Student: Which surface of the target does the binder cover? The target is the RlpA-like protein double-psi beta-barrel domain-containing protein from Ceratobasidiaceae, with this sequence: MKGFFAVATAAVAVLSSVGSSSARSSHEKRVKHTGQMTWYHPPQENDGCGYKVPDGAPAVHVSSKYWRNGENCGQWVNLKANGKQSYGIVTGECKTCPSDGIDTAPLLFNDFGPQDDGLYQCEWNFMKKGWAPADIPECD
The starting binder is a 65-residue, three-helix minibinder: MKTTKEKFLELAEEFKEEREKSGLDTNDIEELLEFAEEFDDDVLDIMMWHSRFQIRQLREEREKQ

Structure prediction before any mutation:
Amino acid sequence: MKGFFAVATAAVAVLSSVGSSSARSSHEKRVKHTGQMTWYHPPQENDGCGYKVPDGAPAVHVSSKYWRNGENCGQWVNLKANGKQSYGIVTGECKTCPSDGIDTAPLLFNDFGPQDDGLYQCEWNFMKKGWAPADIPECD
Amino acid sequence: MKTTKEKFLELAEEFKEEREKSGLDTNDIEELLEFAEEFDDDVLDIMMWHSRFQIRQLREEREKQ
């Protein structure tokens, strides 16, 4: 059985079956959030989704408004800040974030600039459940 | 035949080199290489995706110079 991300892969298959409408693009966004992007040092023990997440993983914590008891675990977000774009995967909750703020693992923050800058204004959105970036290997 | 860990170590080294070419700090990547033994293949796959994504972005940014 695959670990943390294999669970996300199984959810992808289920979501695809349930939401099999070709009229909706997985990359088209209906809601964009604008808030502060900050960074955190992931804990040594399991993160909010129940997995140990290294500092080098492209992980994010969402605010309590979006956490919903872990409903977004394993879901990807698109992030735009400081003229750059990347993706992160939801692994936990940021209880101290403003509602539209987003808190990234340190190496993901570095995609946008040095950690010493502290924060960037960020536009971000959830990707469709089951979506994953290209080049992530499938099971099989 | 290379293991997922071996593939990750090679790719992370390439990511480090690309950060250096752009004048960026590499300390976080160096620390990550030190602890790579501790991560499951699924985690390594996601980290490899991120490394490939950033290598491409760094190269594209330098080409626009």
């Amino acid at each position: 059985m695959k670990g943390f991300f294999a669970v996300a892969t199984a959810a992808v298959a289920v979501l695809s079956s349930v939401g099999s409408s070709s009229a909706r693009s997985s990359h088209e966004k209906r809601v964009k959030h604008t808030g502060q992007m900050t960074w955190y040092h992931p804990p040594q023990e399991n993160d909010g989704c129940g997995y140990k997440v290294p500092d080098g993983a492209p992980a994010v914590h969402v605010s309590s408004k979006y956490w919903r008891n872990g409903e977004n675990c394993g879901q990807w977000v698109n992030l735009k800040a400081n003229g750059k774009q990347s993706y992160g995967i939801v692994t936990g909750e940021c209880k101290t974030c403003p509602s539209d703020g987003i808190d990234t693992a340190p190496l993901l923050f570095n995609d946008f600039g040095p950690q010493d800058d502290g924060l960037y204004q960020c536009e971000w959105n959830f990707m469709k459940k089951g979506w994953a970036p290209a080049d992530i290997p499938e099971c099989d | 035949m290379k293991t997922t860990k071996e593939k990750f170590l090679e790719l992370a080294e390439e990511f480090k080199e690309e950060r250096e070419k752009s004048g960026l700090d590499t300390n976080d990547i160096e620390e990550l290489l030190e602890f790579a033994e501790e991560f499951d293949d699924d985690v390594l796959d996601i980290m490899m995706w991120h490394s490939r994504f950033q290598i491409r972005q760094l190269r594209e940014e330098r080409e626009k110079q």

Tutor: It covers a shallow, mostly apolar surface with charges around it. One side is the target's loop from Tyr51 to Pro58, rich in proline and glycine. In the middle are strand residues Trp76, Gln85, Ser86 and Tyr87. Next to them, a target helix offers Pro106, Leu107, Asn110 and Asp111, and a loop from Pro133 to Asp140 closes the edge. The binder's third helix crosses the middle, while its second helix lies near the proline-rich loop and Leu107. Keep in mind that the structures are models, and that whether each mutation helps or hurts binding is a computed prediction that no experiment has confirmed.

Student: Take the first mutant, Asp28 to Leu. Asp28 is in the binder's second helix and only grazes the target's Leu107 and Gln115. What happens to binding of the target when the binder carries this mutation?

Tutor: Binding probably improves, by a large margin, so Leu28 joins the baseline. The new side chain rests against the target's Pro106 and Leu107, and the binder's Ile29 now reaches Leu107 too. A salt bridge from the binder's Glu38 to the target's Lys52 disappears. The likely reason is that an apolar side chain suits this apolar patch better than a charged one.

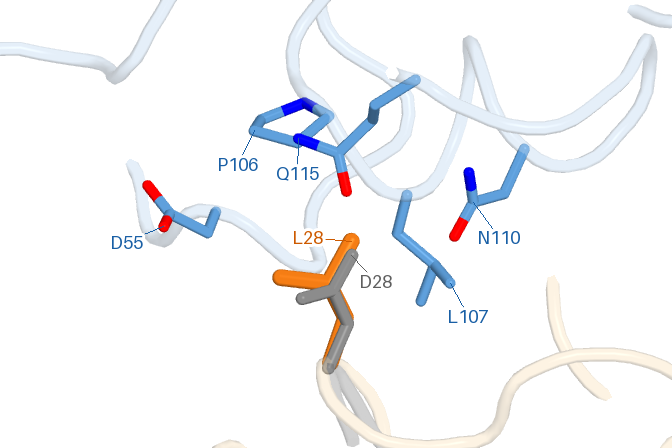
Asp28 to Leu, with the old side chain in gray, the new one in orange and the target's Asp55, Pro106, Leu107, Asn110 and Gln115 in blue. Here and below, any dashes link polar atoms that lie close in one sampled model; only those that persist from model to model count as bonds in the text.

Student: Next is Met47 to Ile, in the third helix. Met47 lies against the target's Pro54, Gly56 and Ala57. What does the mutation do to affinity for the target?

Tutor: It probably reduces it, and heavily, so the baseline keeps Met47. The model doesn't settle on a reliable placement for this mutant, so there are no new contacts to read. One possibility is that the shorter, branched isoleucine fills the space along this loop less well than the long methionine.

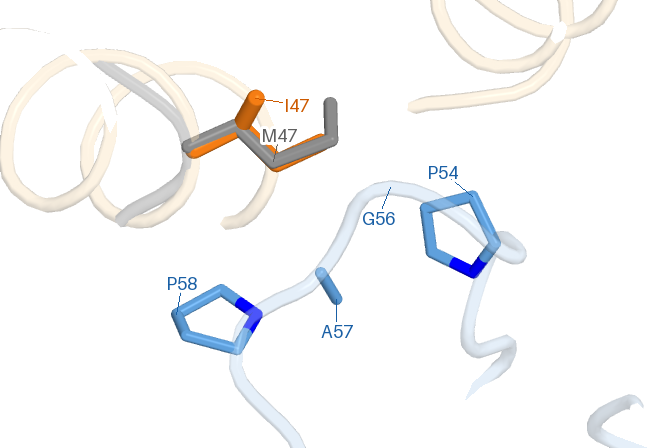
Met47 to Ile, laid onto the earlier design's pose, with the target's Pro54, Gly56, Ala57 and Pro58.

Student: Now a double mutant in the third helix: His50 to Ala and Phe53 to Trp. His50 touches the target's Pro58 and Leu107 and hydrogen-bonds to Asp111. Phe53 lies against Gln85, Ser86, Tyr87 and Ile136. Which direction does binding move?

Tutor: Downward, the prediction says, and a long way. The baseline is unchanged. Again the model gives no dependable pose. Alanine can't make histidine's hydrogen bond to Asp111, which may contribute, but the two mutations came together and their effects can't be separated here.

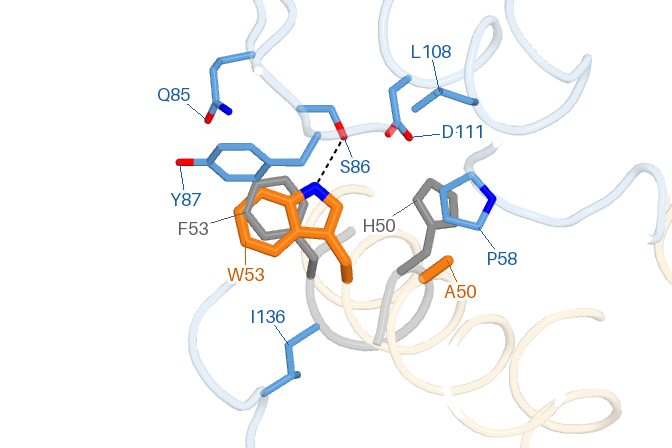
His50 to Ala and Phe53 to Trp, with the target's Pro58, Gln85, Ser86, Tyr87, Leu108, Asp111 and Ile136.

Student: Another pair: Arg19 to Lys in the first helix, and Leu28 to Met. Arg19 is only lightly in contact with the target's Asn110, while Leu28 covers Pro106 and Leu107. What happens to binding with both?

Tutor: Binding probably deteriorates, though not drastically, and the baseline stays put. Met28 keeps Pro106 and Leu107 and adds the target's Asp55, while Lys19 still makes only light contact, with Leu107 and Asn110. The binder's Ile29 lets go of Leu107. That loss may matter, but neither mutation can be singled out.

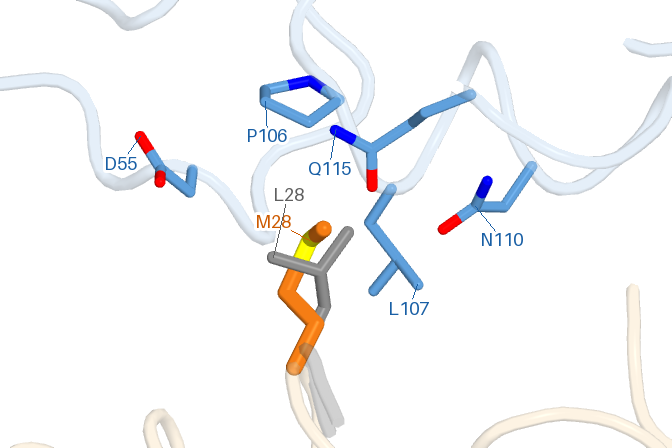
Leu28 to Met, from the mutant that also carries Arg19 to Lys, with the target's Asp55, Pro106, Leu107, Asn110 and Gln115.

Student: What about Leu28 to Phe alone? The old leucine sits on the target's Pro106 and Leu107. What does an aromatic ring there do to affinity?

Tutor: It is predicted to reduce it, by a moderate amount, so Leu28 remains in the baseline. Phe28 actually touches more of the target: His41, Asp55 and Gln115 as well as Pro106 and Leu107. The contacts don't explain the drop. They do show that a larger contact list needn't mean a better predicted binder.

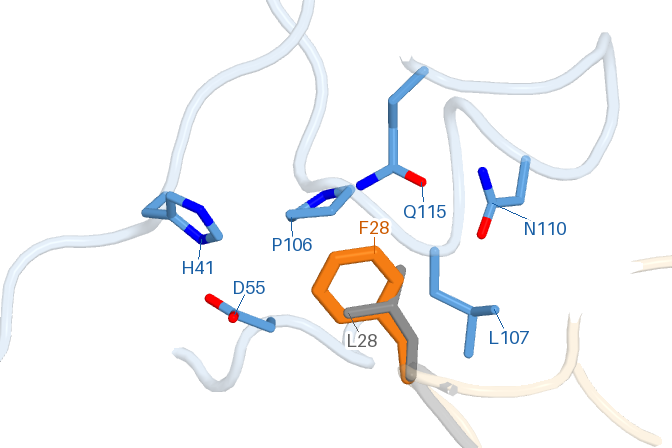
Leu28 to Phe, with the target's His41, Asp55, Pro106, Leu107, Asn110 and Gln115.

Student: Then His50 to Arg. His50 touches the target's Pro58, Leu107 and Asp111, with a hydrogen bond to Asp111. Which direction does binding move when a positive charge faces that aspartate?

Tutor: Downward, probably by a lot, and the baseline keeps His50. Arg50 does form a salt bridge with Asp111, and its side chain hydrogen-bonds to the backbone of the target's Leu107. Elsewhere, though, the binder's Leu28 loses Pro106 and Ile29 loses Leu107. Perhaps the longer arginine disturbs the neighboring apolar contacts, at a cost its new polar ones don't cover.

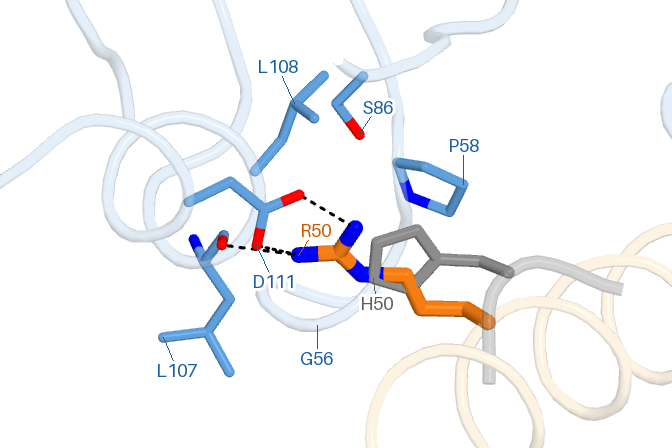
His50 to Arg, with the target's Gly56, Pro58, Ser86, Leu107, Leu108 and Asp111.

Student: The next mutant has Trp49 to Ala, in the middle of the third helix. Trp49 spreads over the target's Pro58, Trp76, Tyr87 and Pro133. What happens to binding when that large side chain becomes a methyl group?

Tutor: Binding probably improves, by a clear but not huge step, and Ala49 enters the baseline beside Leu28. The alanine still meets Trp76 and Pro133. Around it, the binder's Ile46 picks up the target's Ile89, Leu32 picks up Pro54, and Val43 moves from Pro54 to Val53. The contact changes run both ways, so they don't settle the matter; a tryptophan may simply be too bulky here.

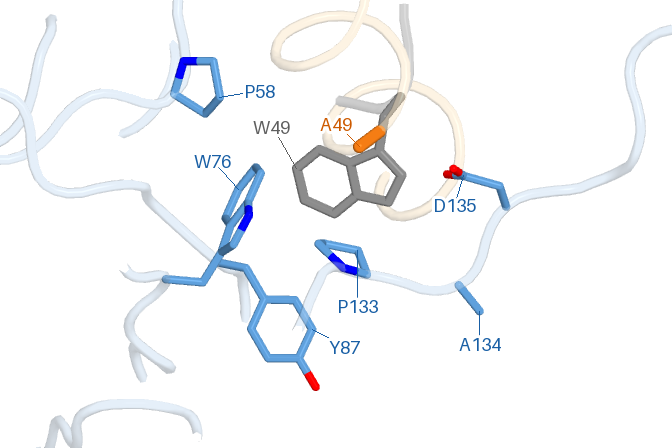
Trp49 to Ala, with the target's Pro58, Trp76, Tyr87, Pro133, Ala134 and Asp135.

Student: On that baseline, consider Val43 to Ala, near the start of the third helix. Val43 touches the target's Val53. What does trimming it do to affinity?

Tutor: It probably lowers it sharply, so Val43 stays. Ala43 loses Val53 and touches the target's Phe4 instead, and both Leu32 and Met47 of the binder come away from Pro54. His50 gains Leu107 and Asp111, which evidently isn't enough in the prediction. A likely reason is that alanine offers too little apolar surface at this spot.

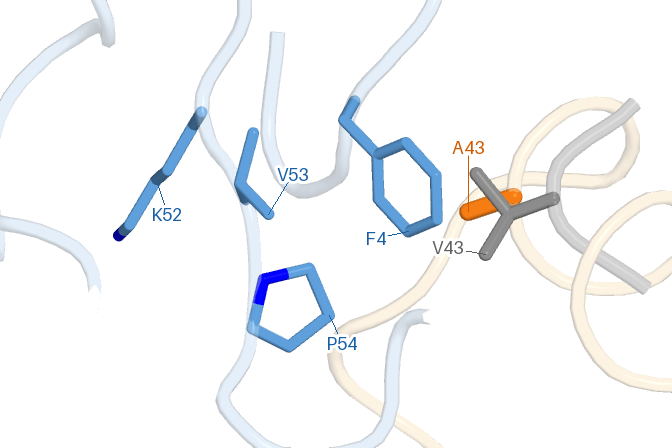
Val43 to Ala, with the target's Phe4, Lys52, Val53 and Pro54.

Student: Now Phe15 to Leu together with Ala49 to Ile. Phe15, in the first helix, is at the fringe of the target's Leu107 and Asp111. Ala49 rests on Trp76 and Pro133. Which direction does binding move?

Tutor: Downward again, by a large predicted margin, with no change to the baseline. Leu15 has no lasting contact with the target, while Ile49 touches the same two residues as the alanine did. The binder's Arg19 and Gln54 lose their hydrogen bonds to Asn110 and Ser86. Extra bulk at position 49 may be unwelcome, but the Phe15 mutation could be responsible instead.

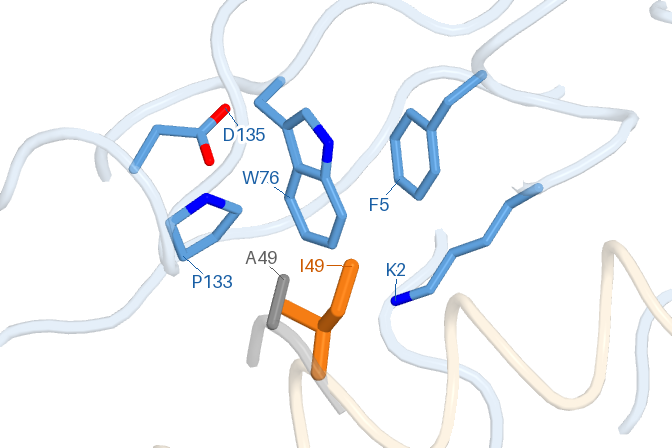
Ala49 to Ile, from the mutant that also carries Phe15 to Leu, with the target's Lys2, Phe5, Trp76, Pro133 and Asp135.

Student: Another pair: Arg19 to Gln and Phe53 to Ala. In this baseline, Arg19's side chain hydrogen-bonds to the backbone of the target's Asn110, and Phe53 covers Gln85, Ser86 and Tyr87. What happens to binding without them?

Tutor: Binding probably deteriorates badly, and both original residues stay. Gln19 only brushes the target's Leu107, and Ala53 has no stable contact at all. Losing an aromatic ring from the strand patch is a plausible cause, but the lost Arg19 hydrogen bond could share the blame.

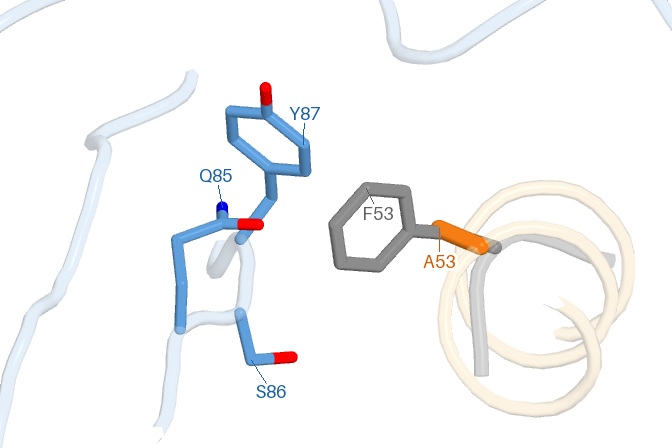
Phe53 to Ala, from the mutant that also carries Arg19 to Gln, with the target's Gln85, Ser86 and Tyr87.

Student: Toward the end of the third helix, consider Glu61 to Tyr. Glu61 forms a salt bridge with the target's Lys84. What does the mutation do to affinity?

Tutor: It is expected to reduce it, to a moderate degree, so Glu61 stays in the baseline. Tyr61 lies against Lys84 and its side chain hydrogen-bonds to the backbone of Gln85. It carries no negative charge, however, so the salt bridge is gone, and that is the likeliest reason. The binder's Leu32 and Met47 also lose Pro54.

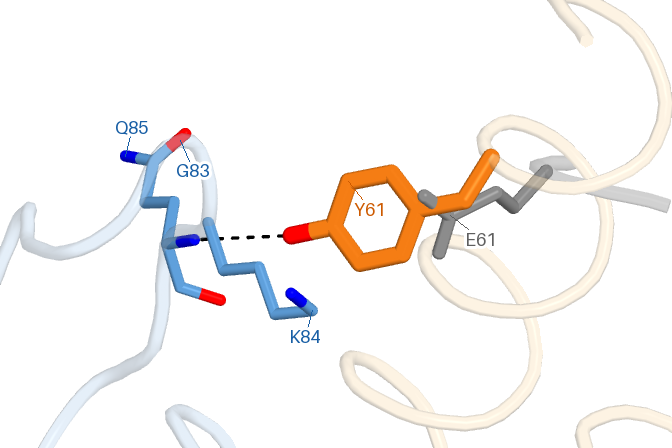
Glu61 to Tyr, with the target's Gly83, Lys84 and Gln85.

Student: Back to position 49, with Ala49 to Gly. The alanine touches the target's Trp76 and Pro133. Which direction does binding move when even the methyl group goes?

Tutor: Downward, and steeply, according to the prediction; Ala49 holds its place. Gly49 loses both residues and comes only marginally near Asp135 and Ile136. Glycine has no side chain to offer, and it also tends to loosen a helix, so either effect could be at work.

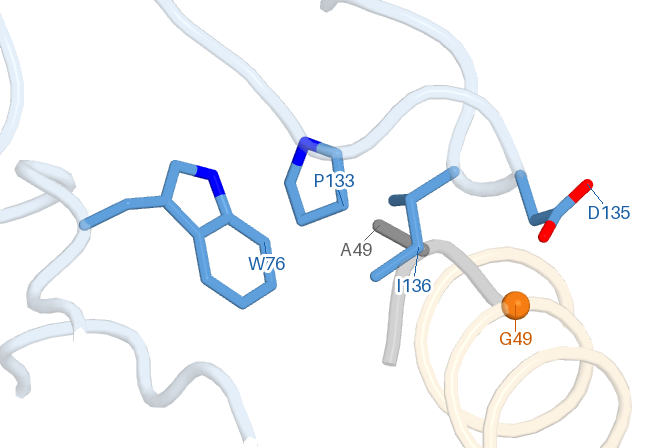
Ala49 to Gly, with the target's Trp76, Pro133, Asp135 and Ile136.

Student: Then Gln54 to His, also in the third helix. Gln54 hydrogen-bonds to the target's Ser86 and lies against Asp111. What happens to binding with histidine there?

Tutor: Binding probably deteriorates, again by a large amount, and the baseline retains Gln54. His54 hydrogen-bonds to Asp111 but no longer to Ser86. Arg19 of the binder also loses its bond to Asn110, and Ala49 loses Pro133. Histidine may be a poorer match for reaching both Ser86 and Asp111 at once.

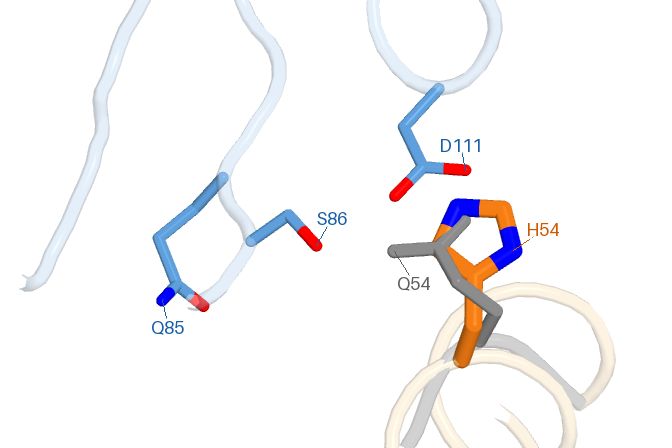
Gln54 to His, with the target's Gln85, Ser86 and Asp111.

Student: Here is a pair across two helices: Leu32 to Tyr and Phe53 to Leu. Leu32 touches the target's Pro54 and Gly56; Phe53 covers Gln85, Ser86 and Tyr87. What do they do to affinity together?

Tutor: They probably cut it severely, so neither is adopted. Tyr32 keeps Gly56 and swaps Pro54 for Leu107, while Leu53 holds only Tyr87. The smaller, non-aromatic side chain at 53 covers less of the strand patch, which may be part of the cause, though Tyr32 can't be cleared.

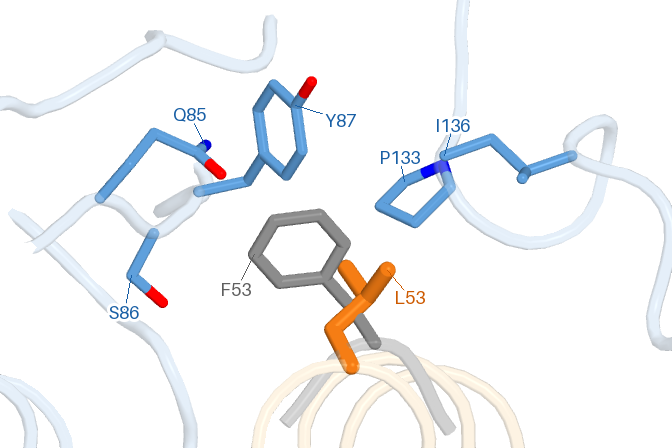
Phe53 to Leu, from the mutant that also carries Leu32 to Tyr, with the target's Gln85, Ser86, Tyr87, Pro133 and Ile136.

Student: Position 47 returns with Met47 to Tyr. In the current baseline, the methionine touches the target's Pro54 and Ala57. Which direction does binding move?

Tutor: Probably downward, by a wide margin, and Met47 stays. Tyr47 keeps both residues and adds Pro58, but the binder's Leu32 loses Pro54 and Val43 loses Val53. The rigid ring may crowd its neighbors where a flexible methionine fits among them.

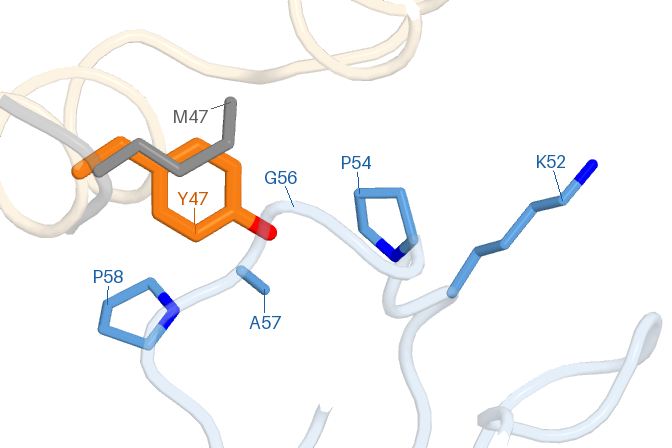
Met47 to Tyr, with the target's Lys52, Pro54, Gly56, Ala57 and Pro58.

Student: Leu28 to Phe can be tried again, now that position 49 is alanine. Leu28 still sits on the target's Pro106 and Leu107. What happens to binding this time?

Tutor: Binding probably deteriorates, and more heavily than it did with Trp49 in place. The baseline keeps Leu28. Phe28 again gathers extra contacts, with Asp55, Asn110 and Gln115, but the binder's Ile29 loses Leu107 and Val43 loses Val53. Phenylalanine's size may be what displaces them.

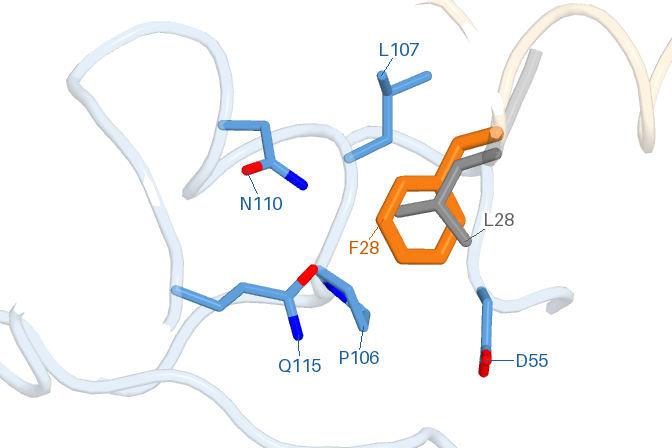
Leu28 to Phe in the Ala49 baseline, with the target's Asp55, Pro106, Leu107, Asn110 and Gln115.

Student: Now Leu32 to Asn with Asp45 to Lys. Leu32 touches the target's Pro54 and Gly56, and Asp45, in the third helix, has no steady contact with the target. What does this pair do to affinity?

Tutor: It probably raises it, by a clear but moderate step, and both mutations enter the baseline. Asn32 stays against Gly56, and its side chain hydrogen-bonds to that residue's backbone. Lys45 comes only faintly near Ile136. Val43 shifts from Val53 to Tyr51 and Pro54, and the binder's Lys7 gains a hydrogen bond to the backbone of Pro137. Asparagine's polar side chain offers a plausible reason, but Lys45's share is unknown.

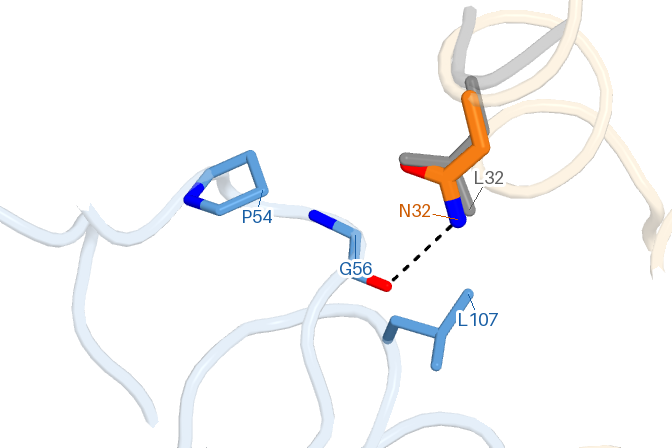
Leu32 to Asn, from the mutant that also carries Asp45 to Lys, with the target's Pro54, Gly56 and Leu107.

Student: Where does the baseline stand after all of these mutants?

Tutor: The best design carries Leu28, Asn32, Lys45 and Ala49, and is predicted to bind far better than the starting one. Its sequence is: MKTTKEKFLELAEEFKEEREKSGLDTNLIEENLEFAEEFDDDVLKIMMAHSRFQIRQLREEREKQ

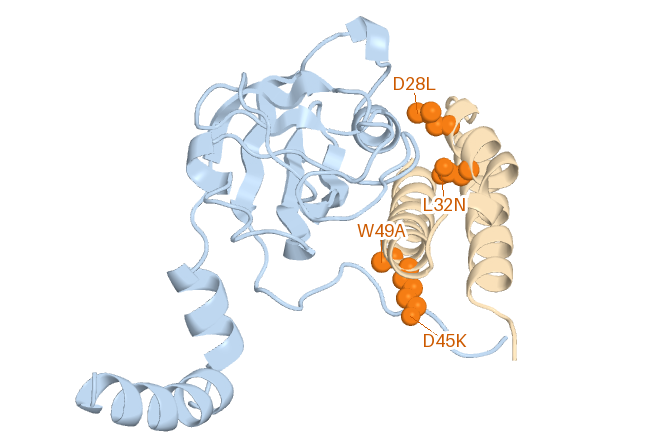
The whole final complex, with the target in pale blue, the binder in pale orange and the side chains that differ from the start as orange spheres.

Student: So what does this target want from a binder?

Tutor: The predictions favor a third helix with closely matched side chains. At 49 they favor a small one: alanine over tryptophan and glycine, with isoleucine doing poorly only in a paired test. At 47 they favor methionine over isoleucine or tyrosine, and at 43 valine over alanine, both against the proline-rich loop. At 50, histidine facing Asp111 is preferred to arginine; alanine was tried only with a second mutation. Gln54, which reaches Ser86 and Asp111, is preferred to histidine.

Phenylalanine at 53 looks valuable over Gln85, Ser86 and Tyr87, but every replacement there came with another mutation, so that lesson is tentative. The same goes for Arg19 beside Asn110.

In the second helix, position 28 wants a mid-sized apolar side chain against Pro106 and Leu107: leucine beats aspartate, and also phenylalanine in two backgrounds. Position 32 seems to suit asparagine beside Gly56, although Lys45 arrived with it. At the edge, a negative charge at 61 is favored opposite Lys84.

What to avoid is an unpaired charge on the apolar patch, bulk at 49, and swaps that add contacts in one place while loosening the neighbors. Phe28, Arg50 and Tyr47 all gained contacts and still came out worse in the predictions.